Engineer: The target is a response regulator from Bacillales, possibly just one domain of it. The site is mostly strands, with a few loop residues, and the binder is a nanobody.

Target sequence: MNLTIKSNKLVIIKRDRILFIPLNEIFNFERFNQKTYIQTYNEEIHIRDSLKYLETILPEQFKRTHRSFIINTEHVRELKVLNNNTYEAFLPGDNQALVNRELIKLVL

Starting binder: EVQLVESGGGLVQAGGSLRLSCAASGRTSSLKAMGWFRQAPGKERTFVARIILRRGSTYYADSVKGRFTISRDNAKNTVYLQMNSLKPEDTAIYYCAASPFVAGGGLFQYWGQGTQVTVSS

Predicted complex (target, then binder):
Amino acid sequence: MNLTIKSNKLVIIKRDRILFIPLNEIFNFERFNQKTYIQTYNEEIHIRDSLKYLETILPEQFKRTHRSFIINTEHVRELKVLNNNTYEAFLPGDNQALVNRELIKLVL
Amino acid sequence: EVQLVESGGGLVQAGGSLRLSCAASGRTSSLKAMGWFRQAPGKERTFVARIILRRGSTYYADSVKGRFTISRDNAKNTVYLQMNSLKPEDTAIYYCAASPFVAGGGLFQYWGQGTQVTVSS
Repeated sequence: MNLTIKSNKLVIIKRDRILFIPLNEIFNFERFNQKTYIQTYNEEIHIRDSLKYLETILPEQFKRTHRSFIINTEHVRELKVLNNNTYEAFLPGDNQALVNRELIKLVL
Repeated sequence: EVQLVESGGGLVQAGGSLRLSCAASGRTSSLKAMGWFRQAPGKERTFVARIILRRGSTYYADSVKGRFTISRDNAKNTVYLQMNSLKPEDTAIYYCAASPFVAGGGLFQYWGQGTQVTVSS
């Protein structure tokens, strides 16, 4: 097990270090090419764990808003229409994520 | 917003090389990925290469693997496309693209004006 939640932190066990990331510092998770990219206040972290698995361990403020994104809804500053089916979510630190139109209520 | 300016295009003989540059300006801290696309006459725009800016991971279309290399200079907000062993079928307008997502389902939101590359036989 390389990933768990403990004391309001996402604990990530890597080969050469263990990261303790406060959940409120996480903006979003993006899935690409068999990796999940975690955007935080301090850095971008990648892991191999799926968004589906992350959904099972993350607390309620984290919502699966798109096939490729989980966002921390507590940090959403703005939603803008991108196209007929998708909104852009704007998060701190110039971070962005995608929200399917059918899932926008998860963010409202 | 983000502005992208390409340079380095031109006319080159088959087998030759060119290096394209793309300088990003504006709200560049939002960018997670940059890439290159090309459009041959009468054809649709197609993917050439992508780089994830913070990690440096690169991805290529099969048609250019081993011949083209994408790279970045984050301090200058610039990406490059080194094109070697050029063929006449590489003739196209090359567009720089940038995205606030690592991939975003393949979406690139910012585009340059393009630079012409012509490879003569």

Analyst: Every structure and binding outcome here is a prediction from a modelled interface, not a measurement. Numbering runs sequentially along each chain, without an antibody scheme.

Engineer: The first step changes binder alanine 103 to leucine in CDR3. The alanine rests against target Phe32 and makes a backbone hydrogen bond to target Glu30. What happens to binding?

Analyst: It probably deteriorates sharply. No reliable bound arrangement emerges, which suggests too little room for leucine.

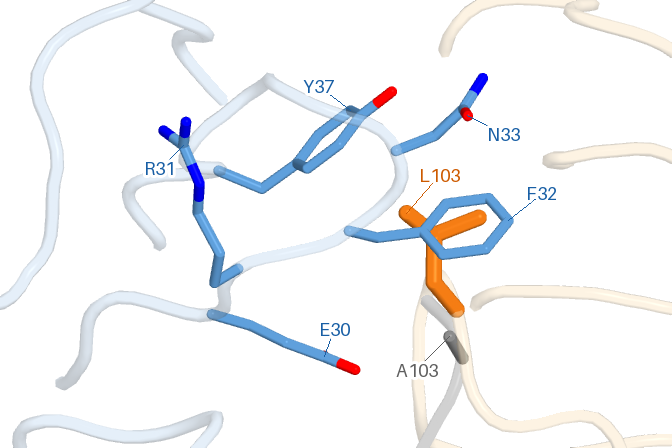
Alanine 103 to leucine, overlaid on the earlier pose, with the old side chain gray, the new orange, and target residues including Glu30 and Phe32 blue. The close-ups each come from a single predicted structure, whose polar contacts are dashed; some don't hold up in repeat predictions, and the text doesn't count them.

Engineer: Binder Ile52, in CDR2, touches target Phe32 and Tyr37, while binder Phe101, in CDR3, lies against target Phe69, Gln96, Ala97 and Leu98. Would isoleucine 52 to asparagine with phenylalanine 101 to leucine bind any differently?

Analyst: Yes, far more weakly by prediction, with no dependable pose. Both replacements plausibly remove nonpolar packing, but their effects can't be separated.

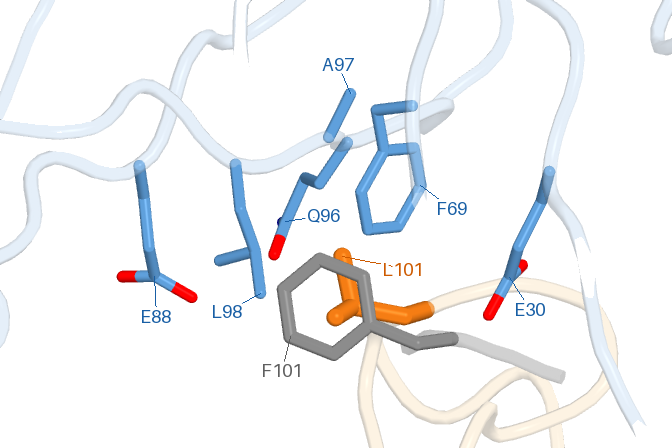
Phenylalanine 101 to leucine, near target Phe69 and Leu98.

Engineer: Binder Val102 sits against target Glu30, Phe32 and Tyr37, its backbone bonded to that glutamate. Can valine 102 to tyrosine out-bind the running best?

Analyst: No, it is predicted to fall short. Tyrosine keeps those contacts and hydrogen-bonds to target Glu44, which also gains a salt bridge from binder Arg55. However, binder Lys32 loses target Gln39 and Asn95, and binder Ile52 loses target Tyr37. The bulky ring seems to gain contacts at its neighbours' expense.

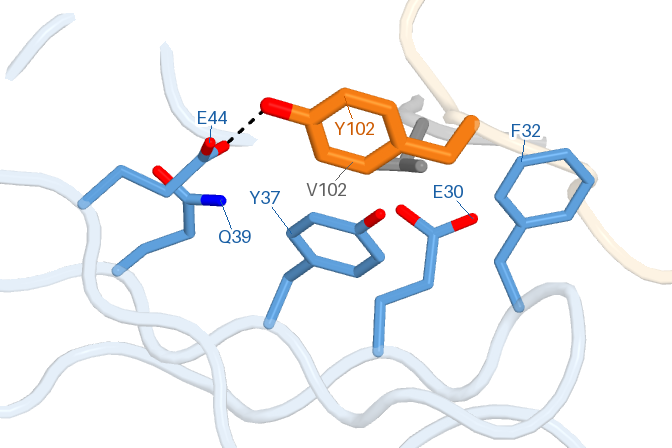
Valine 102 to tyrosine, near target Tyr37 and Glu44.

Engineer: Would phenylalanine 101 to tyrosine, on the target patch around Phe69 and Leu98, hurt the binder's grip?

Analyst: No, the predicted grip improves, and this becomes the running best. The ring keeps its packing and adds hydrogen bonds to target Glu88 and Gln96. Its hydroxyl apparently suits the polar rim of this nonpolar patch.

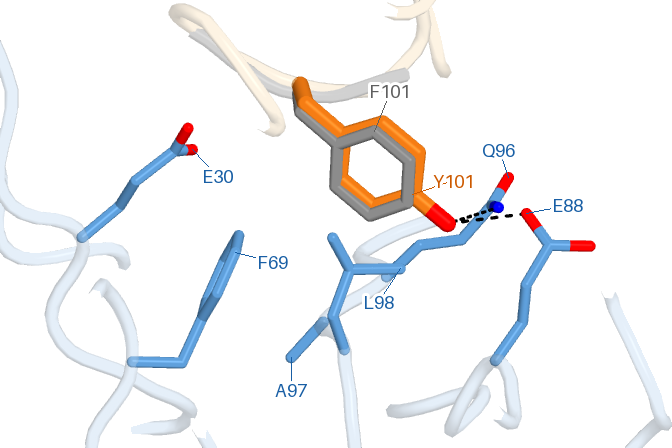
Phenylalanine 101 to tyrosine, near target Phe69, Glu88 and Gln96.

Engineer: Next come serine 30 to arginine, in CDR1, and tyrosine 101 to tryptophan. The serine grazes target Asp94, and the tyrosine has the contacts just described. Should I expect a boost?

Analyst: No, expect a large decline. Binder Arg30 hydrogen-bonds to target Gln96, but tryptophan rests only on target Leu82 and Leu98, without tyrosine's hydrogen bonds. The larger ring may fit poorly, though this step doesn't isolate it.

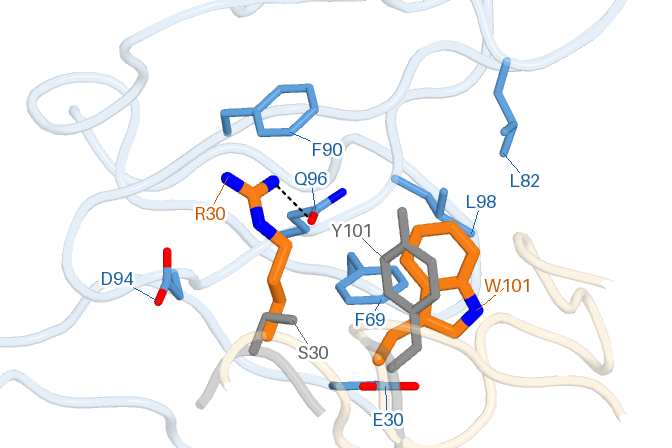
Serine 30 to arginine and tyrosine 101 to tryptophan, near target Gln96 and Leu98.

Engineer: Binder Leu107, in CDR3, only brushes target Leu82 and Leu98. What happens with leucine 107 to phenylalanine?

Analyst: Binding probably deteriorates. The ring settles against target Leu82, but binder Gln109 loses its hydrogen bond to target Glu88, perhaps costing more than the packing repays.

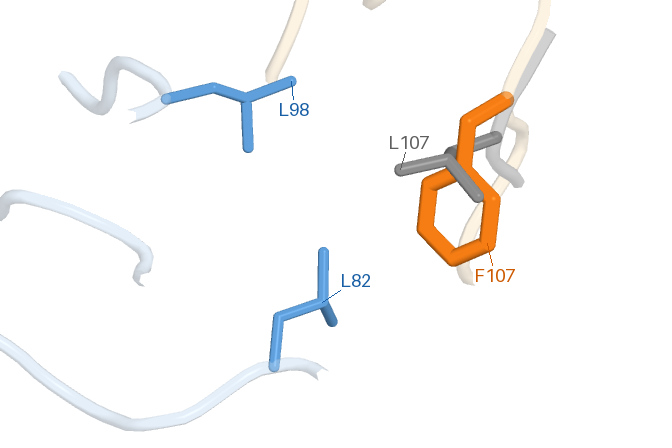
Leucine 107 to phenylalanine, beside target Leu82 and Leu98.

Engineer: Binder Lys32, in CDR1, touches target Gln39 and hydrogen-bonds to target Asn95, while binder Tyr101 covers the target's Phe69 patch. Would lysine 32 to arginine with tyrosine 101 to serine change binding?

Analyst: Yes, it is predicted to be much weaker, without a trustworthy pose. Losing the ring is a plausible cause, but arginine may contribute.

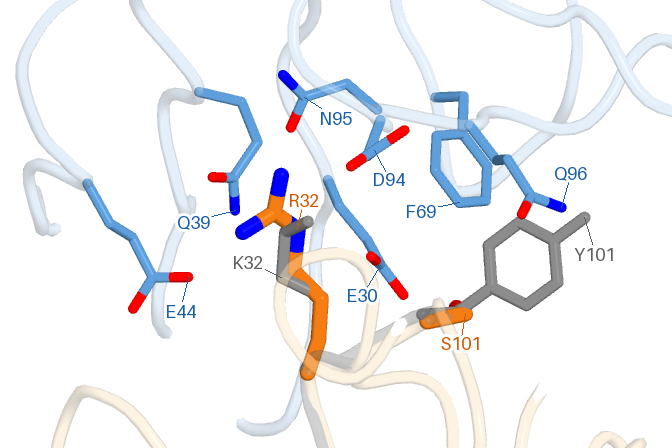
Lysine 32 to arginine and tyrosine 101 to serine, overlaid on the earlier pose near target Asn95 and Phe69.

Engineer: Binder Ala103 still meets target Glu30 and Phe32. With binder Tyr101 in place, can alanine 103 to leucine beat the running best?

Analyst: No, it falls far short in the prediction, again lacking a convincing placement. The nearby tyrosine apparently does nothing to make room for leucine.

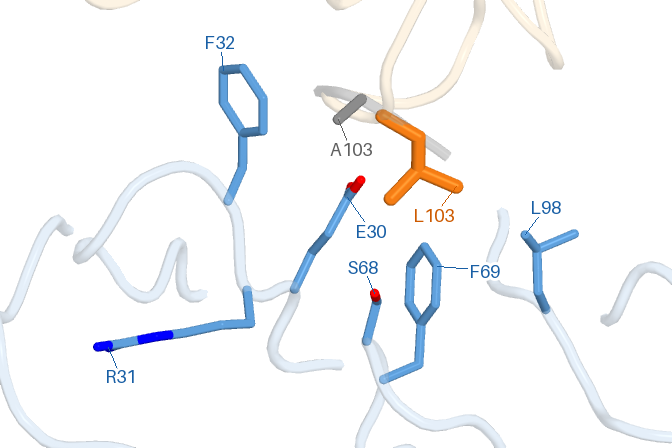
Alanine 103 to leucine, overlaid on the earlier pose near target Glu30, Phe32 and Phe69.

Engineer: Take valine 102 to isoleucine with glycine 105 to aspartate. The valine contacts target Glu30, Phe32 and Tyr37, and the glycine has no lasting partner. Would these hurt the grip?

Analyst: No, they are expected to improve it, and both join Tyr101 in the running best. Isoleucine preserves valine's contacts, while aspartate leans on target His66 and forms a salt bridge with target Arg67. That charge pair is an appealing explanation, but isoleucine's extra carbon could also help.

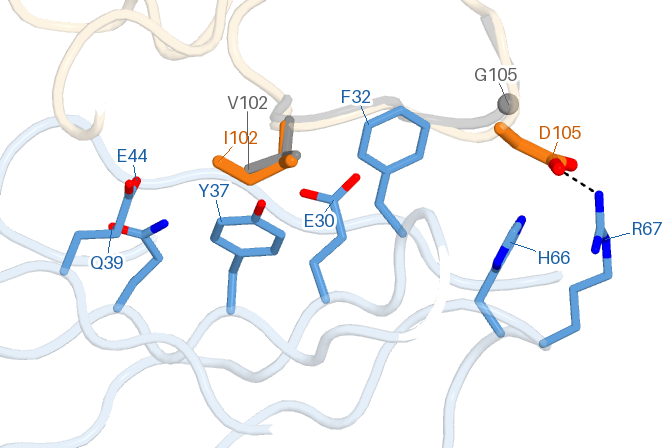
Valine 102 to isoleucine and glycine 105 to aspartate, near target Tyr37, His66 and Arg67.

Engineer: Binder Arg50, in CDR2, lies against target Phe32. Should I expect arginine 50 to phenylalanine to boost binding?

Analyst: No, expect a decline. The new ring touches target Phe32, but binder Ile52 no longer does, so it may displace useful packing.

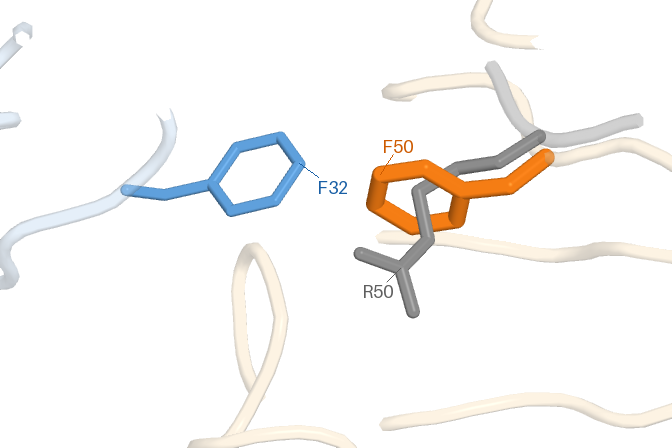
Arginine 50 to phenylalanine, beside target Phe32.

Engineer: The backbone of binder Gly104 hydrogen-bonds to target Glu30. What happens with glycine 104 to leucine?

Analyst: Binding probably deteriorates greatly. Leucine reaches target Phe32, but the backbone bond disappears. Glycine likely permits a loop shape or close approach that leucine cannot.

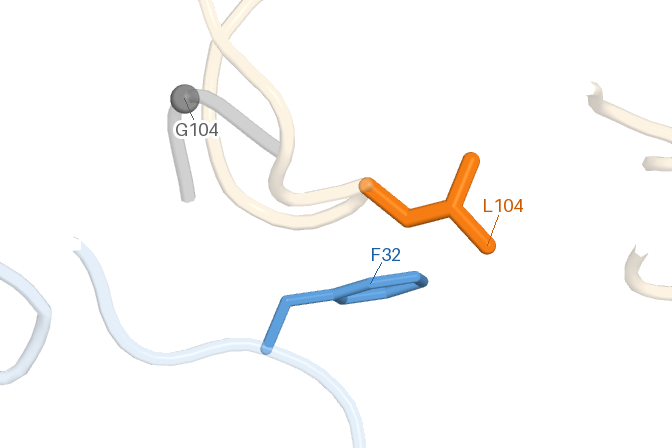
Glycine 104 to leucine beside target Phe32, with the old binder overlaid on the new pose.

Engineer: Would lysine 32 to aspartate, where the binder meets target Gln39 and Asn95, make any difference?

Analyst: Yes, computed binding is far weaker, and no credible pose remains. Aspartate is shorter and reverses the charge, so it may miss those partners and repel target Glu44 and Asp94.

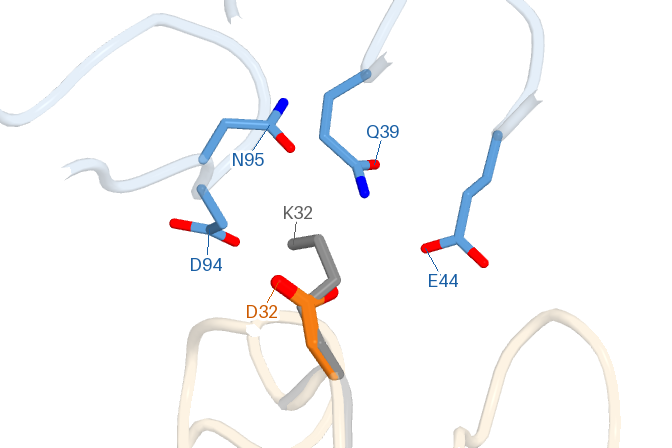
Lysine 32 to aspartate, overlaid on the earlier pose near target Gln39, Glu44, Asp94 and Asn95.

Engineer: Binder Ser30 now skims target Asp94 and Gln96. Can serine 30 to arginine alone out-bind the running best?

Analyst: No, the prediction is a tie, so serine stays. Arginine contacts target Asp94 and hydrogen-bonds to target Gln96, but restraining a flexible side chain may cancel the gain. This also points toward tryptophan as the trouble in the earlier pairing.

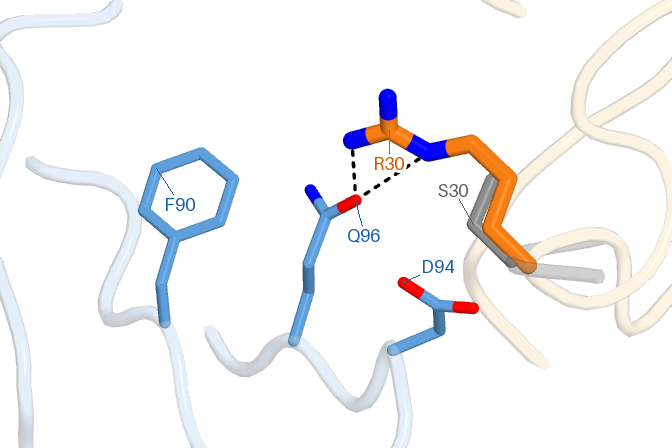
Serine 30 to arginine, near target Asp94 and Gln96.

Engineer: Binder Ile102 sits on target Glu30, Phe32 and Tyr37, and binder Asp105 on target His66 and Arg67. Would isoleucine 102 to methionine with aspartate 105 to threonine hurt the grip?

Analyst: Yes, modelled binding weakens greatly. Methionine keeps isoleucine's contacts, but threonine only grazes the target and lacks the salt bridge. Binder Ala103 also loses target Glu30 and Phe32, and binder Ile52 loses target Tyr37. Either replacement might unseat the loop.

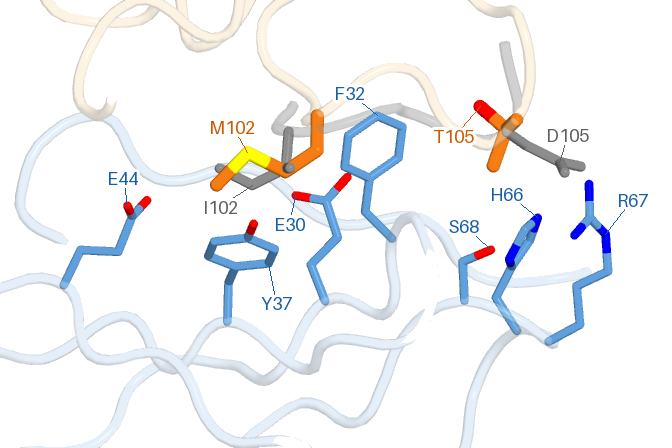
Isoleucine 102 to methionine and aspartate 105 to threonine, near target Phe32 and Arg67.

Engineer: Binder Leu107 makes only glancing contact with target Leu82. Should I expect a boost from leucine 107 to methionine?

Analyst: No, expect no change, and leucine stays. Methionine finds no stable partner, so there was probably little contact to lose.

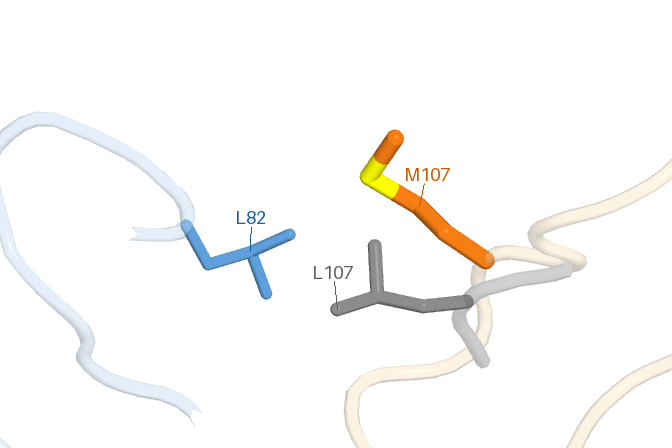
Leucine 107 to methionine, near target Leu82.

Engineer: Binder Pro100 rests on target Gln96, and binder Tyr101 bonds to target Glu88 and Gln96 while covering their neighbouring patch. What happens with proline 100 to alanine plus tyrosine 101 to asparagine?

Analyst: Binding probably deteriorates severely, and the binder can't be placed reliably. Losing proline's rigidity, tyrosine's broad ring, or both could explain it.

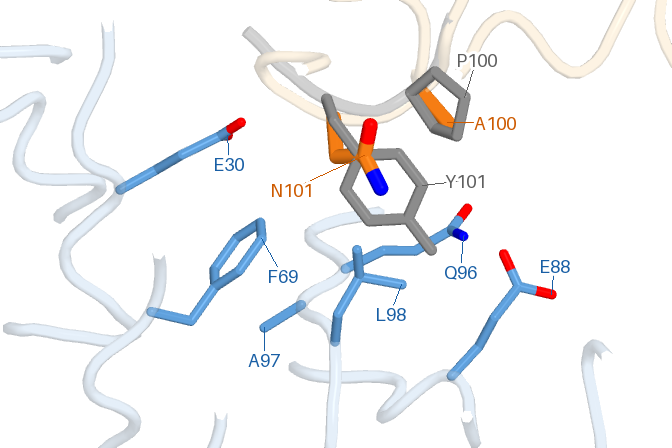
Proline 100 to alanine and tyrosine 101 to asparagine, overlaid on the earlier pose near target Phe69 and Gln96.

Engineer: Binder Arg54, in CDR2, hydrogen-bonds to target Gln39 and touches target Glu44, while binder Pro100 meets target Gln96. Would arginine 54 to glutamate with proline 100 to arginine bind differently?

Analyst: Yes, much more weakly, by prediction. Binder Arg100 gains a salt bridge to target Glu88 and a hydrogen bond to target Gln96, but binder Glu54 lies close to target Glu44. Repulsion there, or a looser loop without proline, may outweigh the gains.

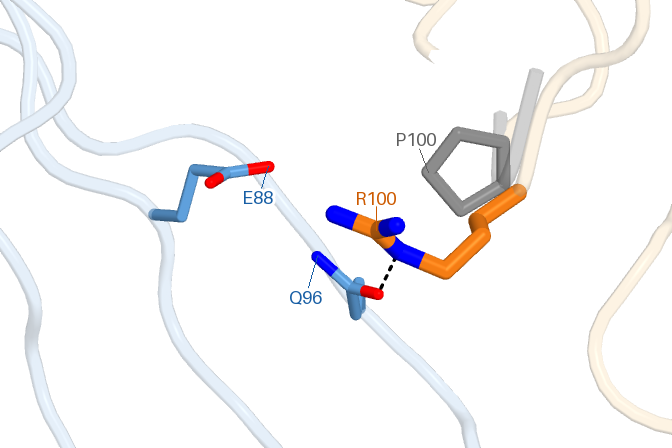
Proline 100 to arginine, near target Glu88 and Gln96.

Engineer: Binder Tyr101 still spans target Phe69, Glu88 and Gln96 through Leu98. Can tyrosine 101 to isoleucine out-bind the running best?

Analyst: No, it is predicted to fall far short, with no well-defined pose. Being nonpolar seems insufficient here, since isoleucine offers neither the flat ring nor the hydroxyl.

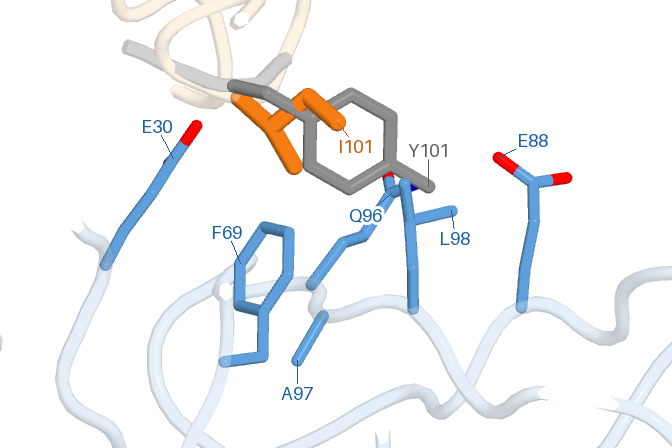
Tyrosine 101 to isoleucine, overlaid on the earlier pose near target Phe69, Glu88 and Gln96.

Engineer: Which design is best overall?

Analyst: The one carrying phenylalanine 101 to tyrosine, valine 102 to isoleucine and glycine 105 to aspartate. Its predicted binding is far better than the starting design's, with moderate confidence in the interface.

Final binder: EVQLVESGGGLVQAGGSLRLSCAASGRTSSLKAMGWFRQAPGKERTFVARIILRRGSTYYADSVKGRFTISRDNAKNTVYLQMNSLKPEDTAIYYCAASPYIAGDGLFQYWGQGTQVTVSS

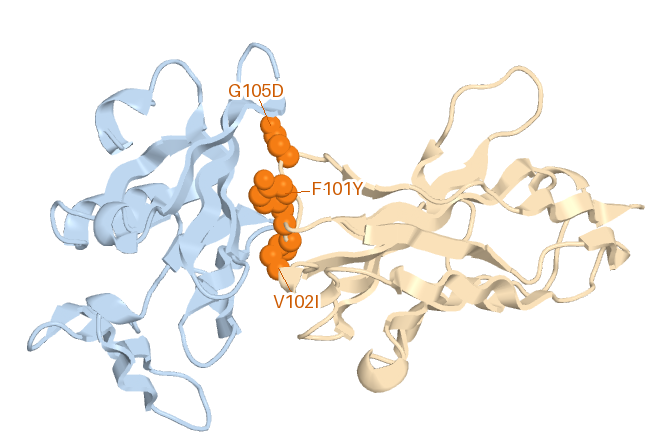
The whole final complex, target pale blue and binder pale orange, with side chains that differ from the start as orange spheres.

Engineer: What does this target want from a binder?

Analyst: The predictions favor an interface carried by binder positions 100 to 105. After Pro100, they favor tyrosine at 101, with its ring on the target's Phe69 patch and hydrogen bonds to target Glu88 and Gln96. Position 102 suits a branched nonpolar side chain against target Phe32 and Tyr37. Small residues at 103 and 104 keep the backbone bonded to target Glu30. Aspartate at 105 complements target Arg67, though its benefit appears only together with binder Ile102.

Around that loop, they favor keeping binder Lys32, Arg50, Ile52 and Arg54. They disfavor leucine at 103 or 104, aromatic rings at 50, 102 or 107, losing the ring at 101, and negative charge at 32 and possibly 54. Against this target, an added contact is unlikely to help if it displaces existing ones.